The target was an N-acetyltransferase domain-containing protein.

Target sequence: MVHIQKITPEMKEAIQDFMCENWGSSMMVSRGRVHQLEELPGFIALINNRIVGIVTYKVIENICEIVSLNSFEEGKGIGTKLVDCVLQVAKENECKKVWLITTNDNMNALRFYQKRNFMMTNLYIDAVKEARKIKKEIPFIGYDNIAISHEIQLEYIFSRINGQ

Starting minibinder sequence: SEERKRLFREILREIAKDPELMELLKELMGVEPEELRELIRKFAGSEKAVEEGLDMFIEFSNVAYEMFGSYV

Predicted complex (target, then binder):
Amino acid sequence: MVHIQKITPEMKEAIQDFMCENWGSSMMVSRGRVHQLEELPGFIALINNRIVGIVTYKVIENICEIVSLNSFEEGKGIGTKLVDCVLQVAKENECKKVWLITTNDNMNALRFYQKRNFMMTNLYIDAVKEARKIKKEIPFIGYDNIAISHEIQLEYIFSRINGQ
Amino acid sequence: SEERKRLFREILREIAKDPELMELLKELMGVEPEELRELIRKFAGSEKAVEEGLDMFIEFSNVAYEMFGSYV
């Protein structure tokens, strides 16, 4: 059974330790990666008290951004449950939309979000070239040997969904 | 291969314990494929070995990026 929990300040070290011990993402060593995860509001998914997913977000001026989404177990709807939690928070904060950025090679992300009523709203051609100037570790070749070149913005727009 | 991805994650966990190795890895991950090919060619005995080494590093880099990248 999947339990979703809001991230609290008391969970910071436990999330850090779990990520370090089981997923290696805390060893992304910028410390900022794992610390940034802990500095943002978000939700964790648990199965038998074991963390199996995490989502982080931020709300600025009635617009919500999904900053990160990780699911560590396939086939249990973990990503969907986590995104639904963020959508609910955004609704409670009267946000106009929830948005995110993915890349052109990430077909799983594109499929996942579109099935959940996100729509592609912007294509930023060659934006990854500029992103590499900031995050030099972004590889050139991604999923399915597709060059990582473009950023794609997806949005869940509440007035569009609720107006049905 | 899930077994190879698992091995790569273990290696990456060890690299991440050393900030300087991690910075070196990040620099290598941002190197264009043609430059990587030239680097690999210095050690490889054939063009086939060069391409196999490049494919392996690309896979390794994608596993590393999954672990600490931020695109959603």

However plausible, all structures and binding effects here were computed, not measured.

In round 1, Y65→R/S70→L was expected to increase binding greatly over the starting design. Binder Y65 had rested on target I138 and P139; R65 kept P139, reached Y143 and I148, hydrogen-bonded to T103 and formed a salt bridge with D105. Position 70 traded a hydrogen bond to target K135 for packing against E137 and I138. The pose shifted, and neither swap could be credited alone. This variant became the baseline.

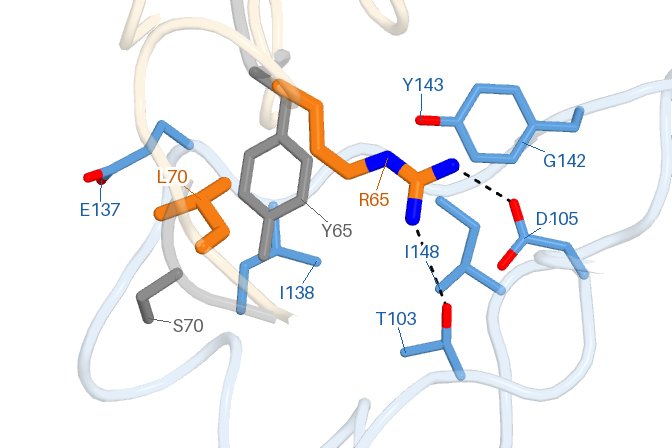
Y65→R/S70→L, with old side chains gray, new ones orange and target residues, including T103, D105 and I138, blue. These views use one predicted model apiece and draw its polar contacts as dashes; the text follows the consensus of the predictions, so the two can differ.

After E32→K/N62→S, the modelled interface was less stable. Position 32 stayed on target F140 despite the charge reversal. The shorter S62 still touched target Y143 but lost asparagine's hydrogen bonds to the I141 and G142 backbone, a possible cause. The baseline stood.

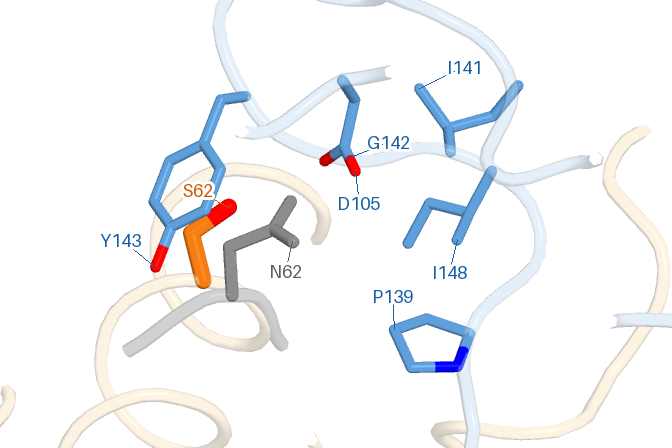
N62→S beside target I141, G142 and Y143.

Edited by Y71→R, the binder was predicted to bind far less strongly. In the binder's tail, Y71 had nestled among target I101, T103 and I138 and hydrogen-bonded to E151. Arginine met only target S68, suggesting that a flexible, charged chain could not replace the ring. The swap was dropped.

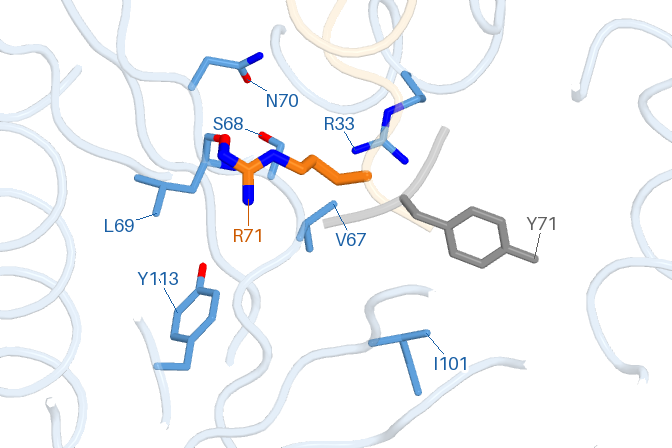
Y71→R near target S68, N70 and I101.

With N62→H/Y71→Q in round 4, the complex was predicted to be far less stable, and the baseline held. No reliable pose emerged, so the new contacts could not be read, though removing the tyrosine was a likely contributor.

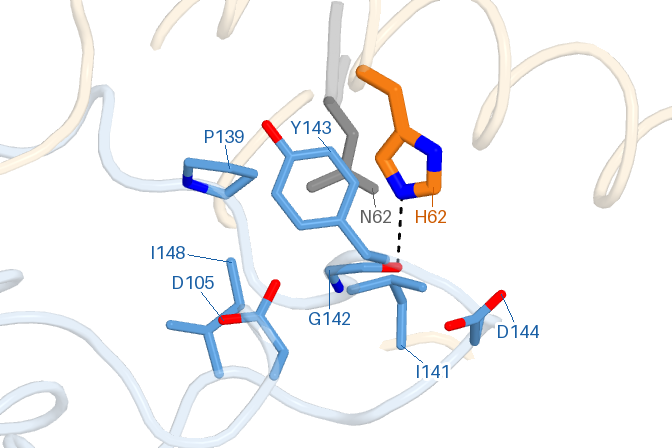
N62→H near target G142, Y143 and D144.

For K5→R/V31→M, binding was expected to increase relative to the baseline. In helix 1, K5 had lacked a steady partner; in the shifted pose, binder R5 and R9 both formed salt bridges with target E74, and binder F68 met target W23. Loop residue 31 only grazed target F140, before and after. Charge pairing seemed the likelier explanation, but the swaps were not separated. Both were carried forward.

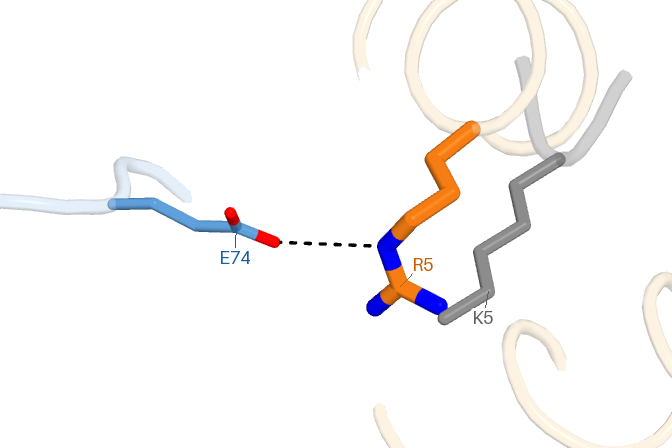
K5→R with target E74.

The predicted interface after M31→V/Y71→N was far less stable. V31 remained at the fringe of target F140, while N71 held none of tyrosine's contacts, probably being too small and polar for that site. The binder moved, losing its salt bridges to target E74. Neither swap was kept.

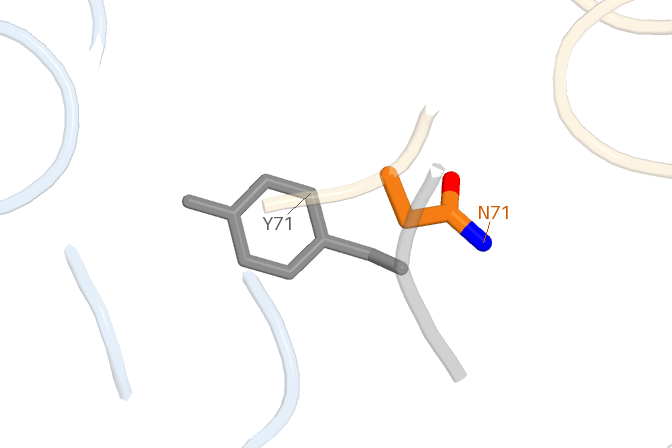
Y71→N, with the old binder laid onto the new pose and no target residue close enough to draw.

Carrying E2→H/N62→V, the round 7 binder was predicted to bind less strongly. H2 removed a negative charge near target E74, and V62 still lay against target G142 and Y143, but nearby binder I58 and R65 lost some packing. Branched valine may have fitted helix 4 poorly. The baseline was unchanged.

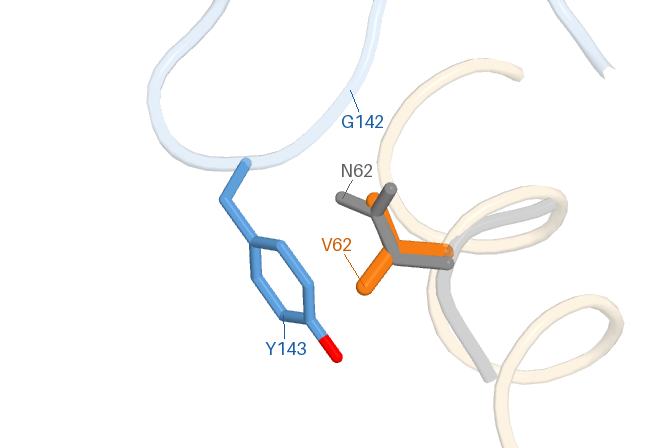
N62→V beside target G142 and Y143.

Once the binder acquired I58→Q/V72→R, the computed complex was less stable. The terminal V72 had sat against target I66, S68, L100 and Y113; arginine left that largely hydrophobic pocket for M28 and I101, adding polar contacts. Q58 gained hydrogen bonds to the target backbone at I141 and G142. The new bonds apparently did not repay the lost packing, and the pair was set aside.

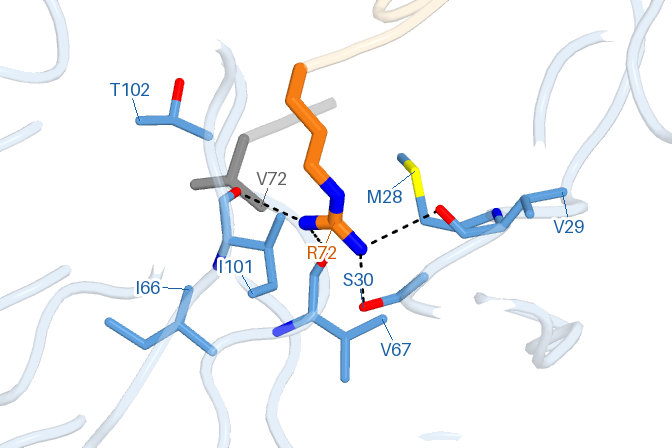
V72→R among target M28, S30, V67 and I101.

With R65→K/Y71→E, binding was expected to fall far below the baseline. K65 preserved the salt bridge to target D105 but lost P139 and I148. E71 only brushed target Y143; a carboxylate was presumably unwelcome in the tyrosine's site beside acidic E151. The pose shifted, and both swaps were discarded.

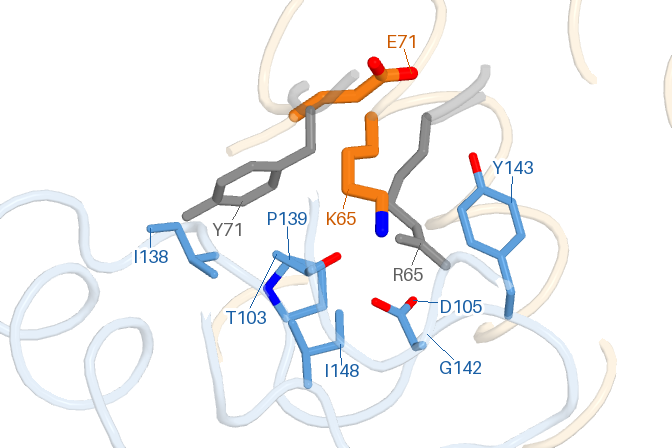
R65→K/Y71→E near target D105, I138 and Y143.

In round 10, the modelled interface after M22→Y/R65→Q was about as stable as before. Y22 lost methionine's contact with target W23, and Q65 retained only target P139. In the shifted pose, the backbone of binder G69 and V72 hydrogen-bonded to target N70 and Y113, perhaps compensating. The bridge to target D105 thus appeared dispensable here, though the baseline kept M22 and R65.

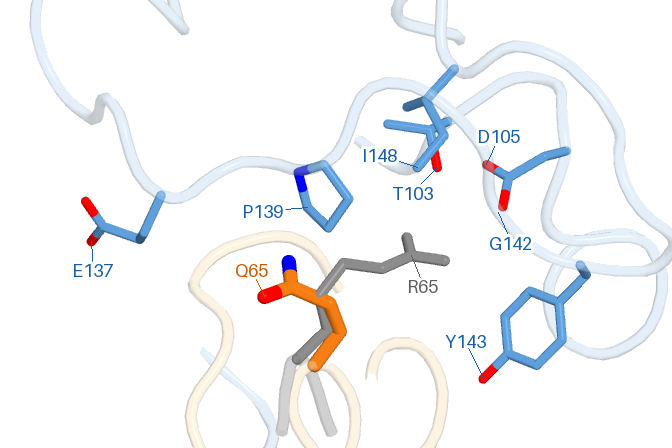
R65→Q near target D105, P139 and Y143.

Edited by L54→F, the binder was predicted to bind about as strongly. Leucine had made no steady contact from helix 4, and the larger ring merely skimmed target I141, probably too peripheral to matter. L54 stayed.

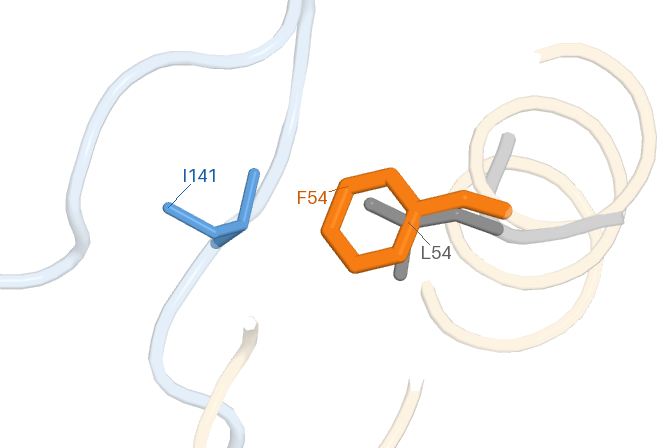
L54→F with target I141.

Given K26→H/P33→K, the complex was predicted to be less stable. H26, in helix 2, touched target K136 as well as E137, while K33, in helix 3, kept target I141 but lost proline's contact with F140. The pose shifted and the salt bridges to target E74 broke, losses that may have outweighed new hydrogen bonds elsewhere. The baseline held.

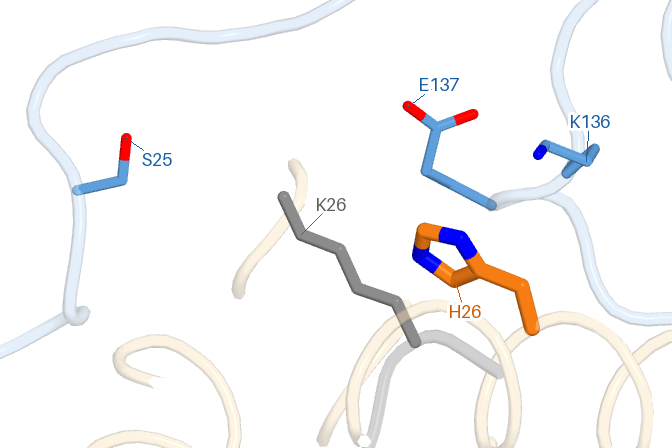
K26→H near target S25, K136 and E137.

For E2→A in round 13, binding was expected to stay roughly level with the baseline. Alanine removed the like charge near target E74 and made no steady contact, suggesting that any repulsion at this end of helix 1 had cost little. E2 was retained.

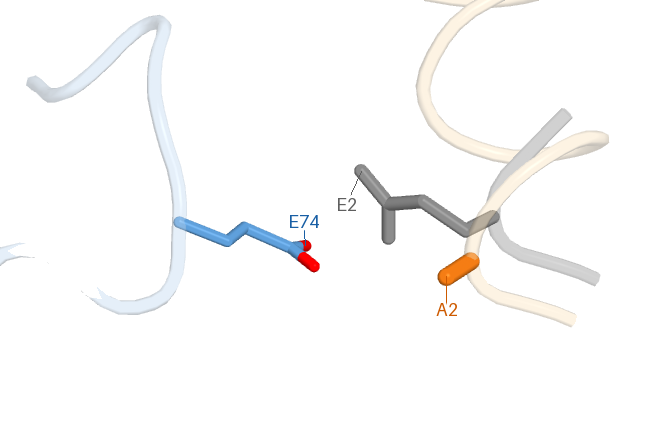
E2→A with target E74.

The computed interface after N62→W was far less stable. Tryptophan kept target G142 and Y143, added D144 and hydrogen-bonded to the G142 backbone. However, binder M29 and R65 came away from target P139, and binder I58 from target G142. The bulky ring seemingly made its contacts at its neighbours' expense, and it was not kept.

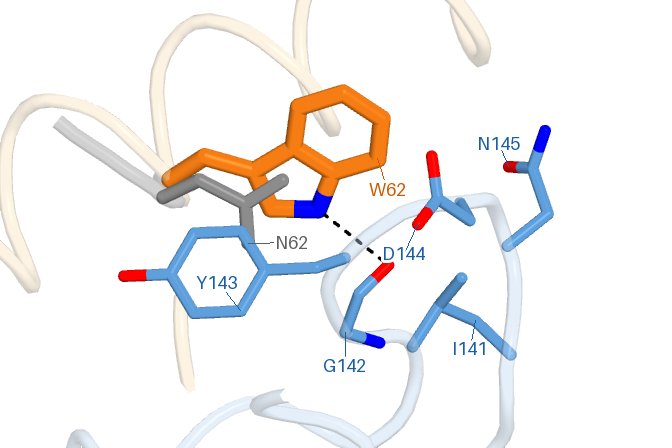
N62→W beside target G142, Y143 and D144.

With R13→N/K26→T, the binder was predicted to bind less strongly. R13 had only grazed target F72; N13 settled against target W23 and G24, while T26 stayed on target E137. The accompanying shift separated binder R5 and R9 from target E74, possibly explaining the decline. The baseline stood.

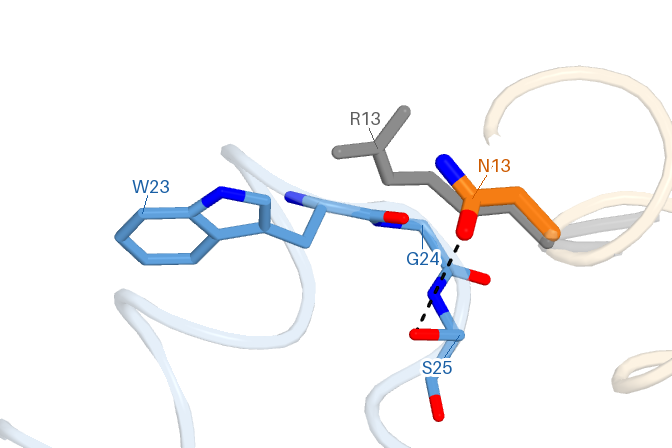
R13→N near target W23, G24 and S25, with the old binder laid onto the new pose.

When the binder acquired K17→Q, the modelled complex was about as stable as before. This helix 1 position, previously without a steady partner, formed a backbone-to-backbone hydrogen bond with target E21, while binder I58 lost target G142. The changes may have cancelled, and K17 remained.

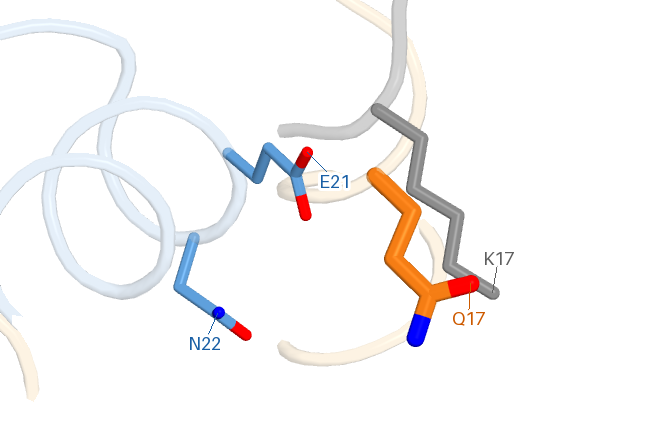
K17→Q beside target E21 and N22.

In round 17, L70→S was expected to increase binding over the baseline. Leucine had leaned on target K135 and E137; the restored serine hydrogen-bonded to K135, and the backbone of binder G69 bonded to target N70. A small polar residue apparently suited this charged edge better, which hinted that Y65→R had driven the gain in round 1. The swap was kept.

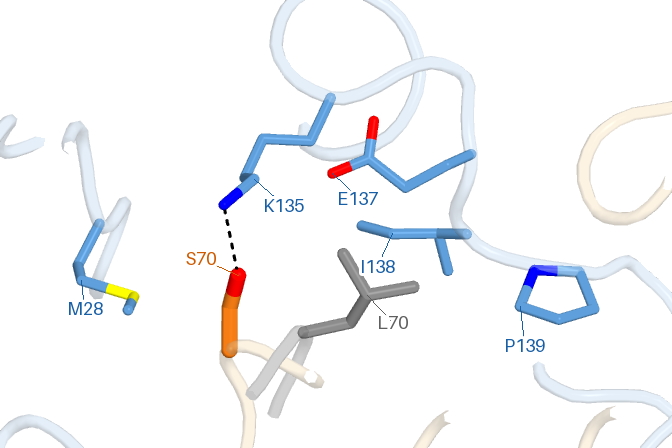
L70→S near target K135, E137 and I138.

That variant ranked best overall. It differed from the start by K5→R/V31→M/Y65→R and was predicted to bind far more strongly, with a confidently modelled interface.

Final sequence: SEERRRLFREILREIAKDPELMELLKELMGMEPEELRELIRKFAGSEKAVEEGLDMFIEFSNVAREMFGSYV

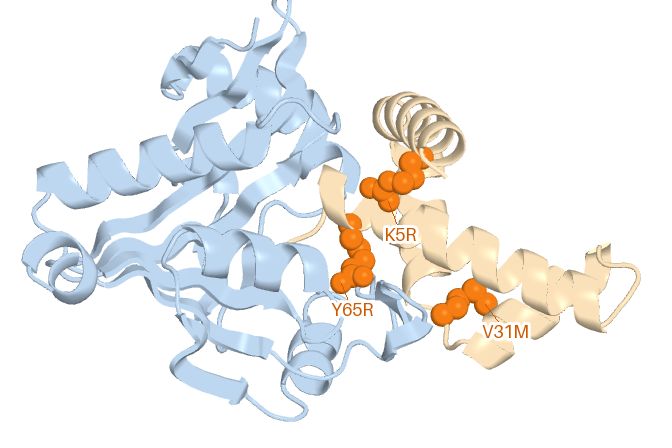
The final complex, with the target pale blue, the binder pale orange and side chains differing from the start as orange spheres.

For this target, the predictions favored a binder anchored by its tail. Position 71 called for tyrosine, with its ring against target I101, T103 and I138 and a hydrogen bond to E151. Every variant with a charged or amide residue there fared far worse, although only arginine was tried alone. Beside it, serine was preferred to leucine at 70, and a compact hydrophobic residue seemed to suit 72.

Along the target loop from P139 to Y143, the predictions favored a modestly sized asparagine at binder position 62, supported by packing from P33 and I58. Arginine at 65 complemented target D105, though a variant with glutamine held level. On helix 1, arginines at 5 and 9 facing target E74 accompanied better predicted binding, while the swaps tried alone at 2, 17 and 54 mattered little. The changes to avoid were removing Y71, crowding position 62, and gaining a local contact at the cost of surrounding packing or salt bridges.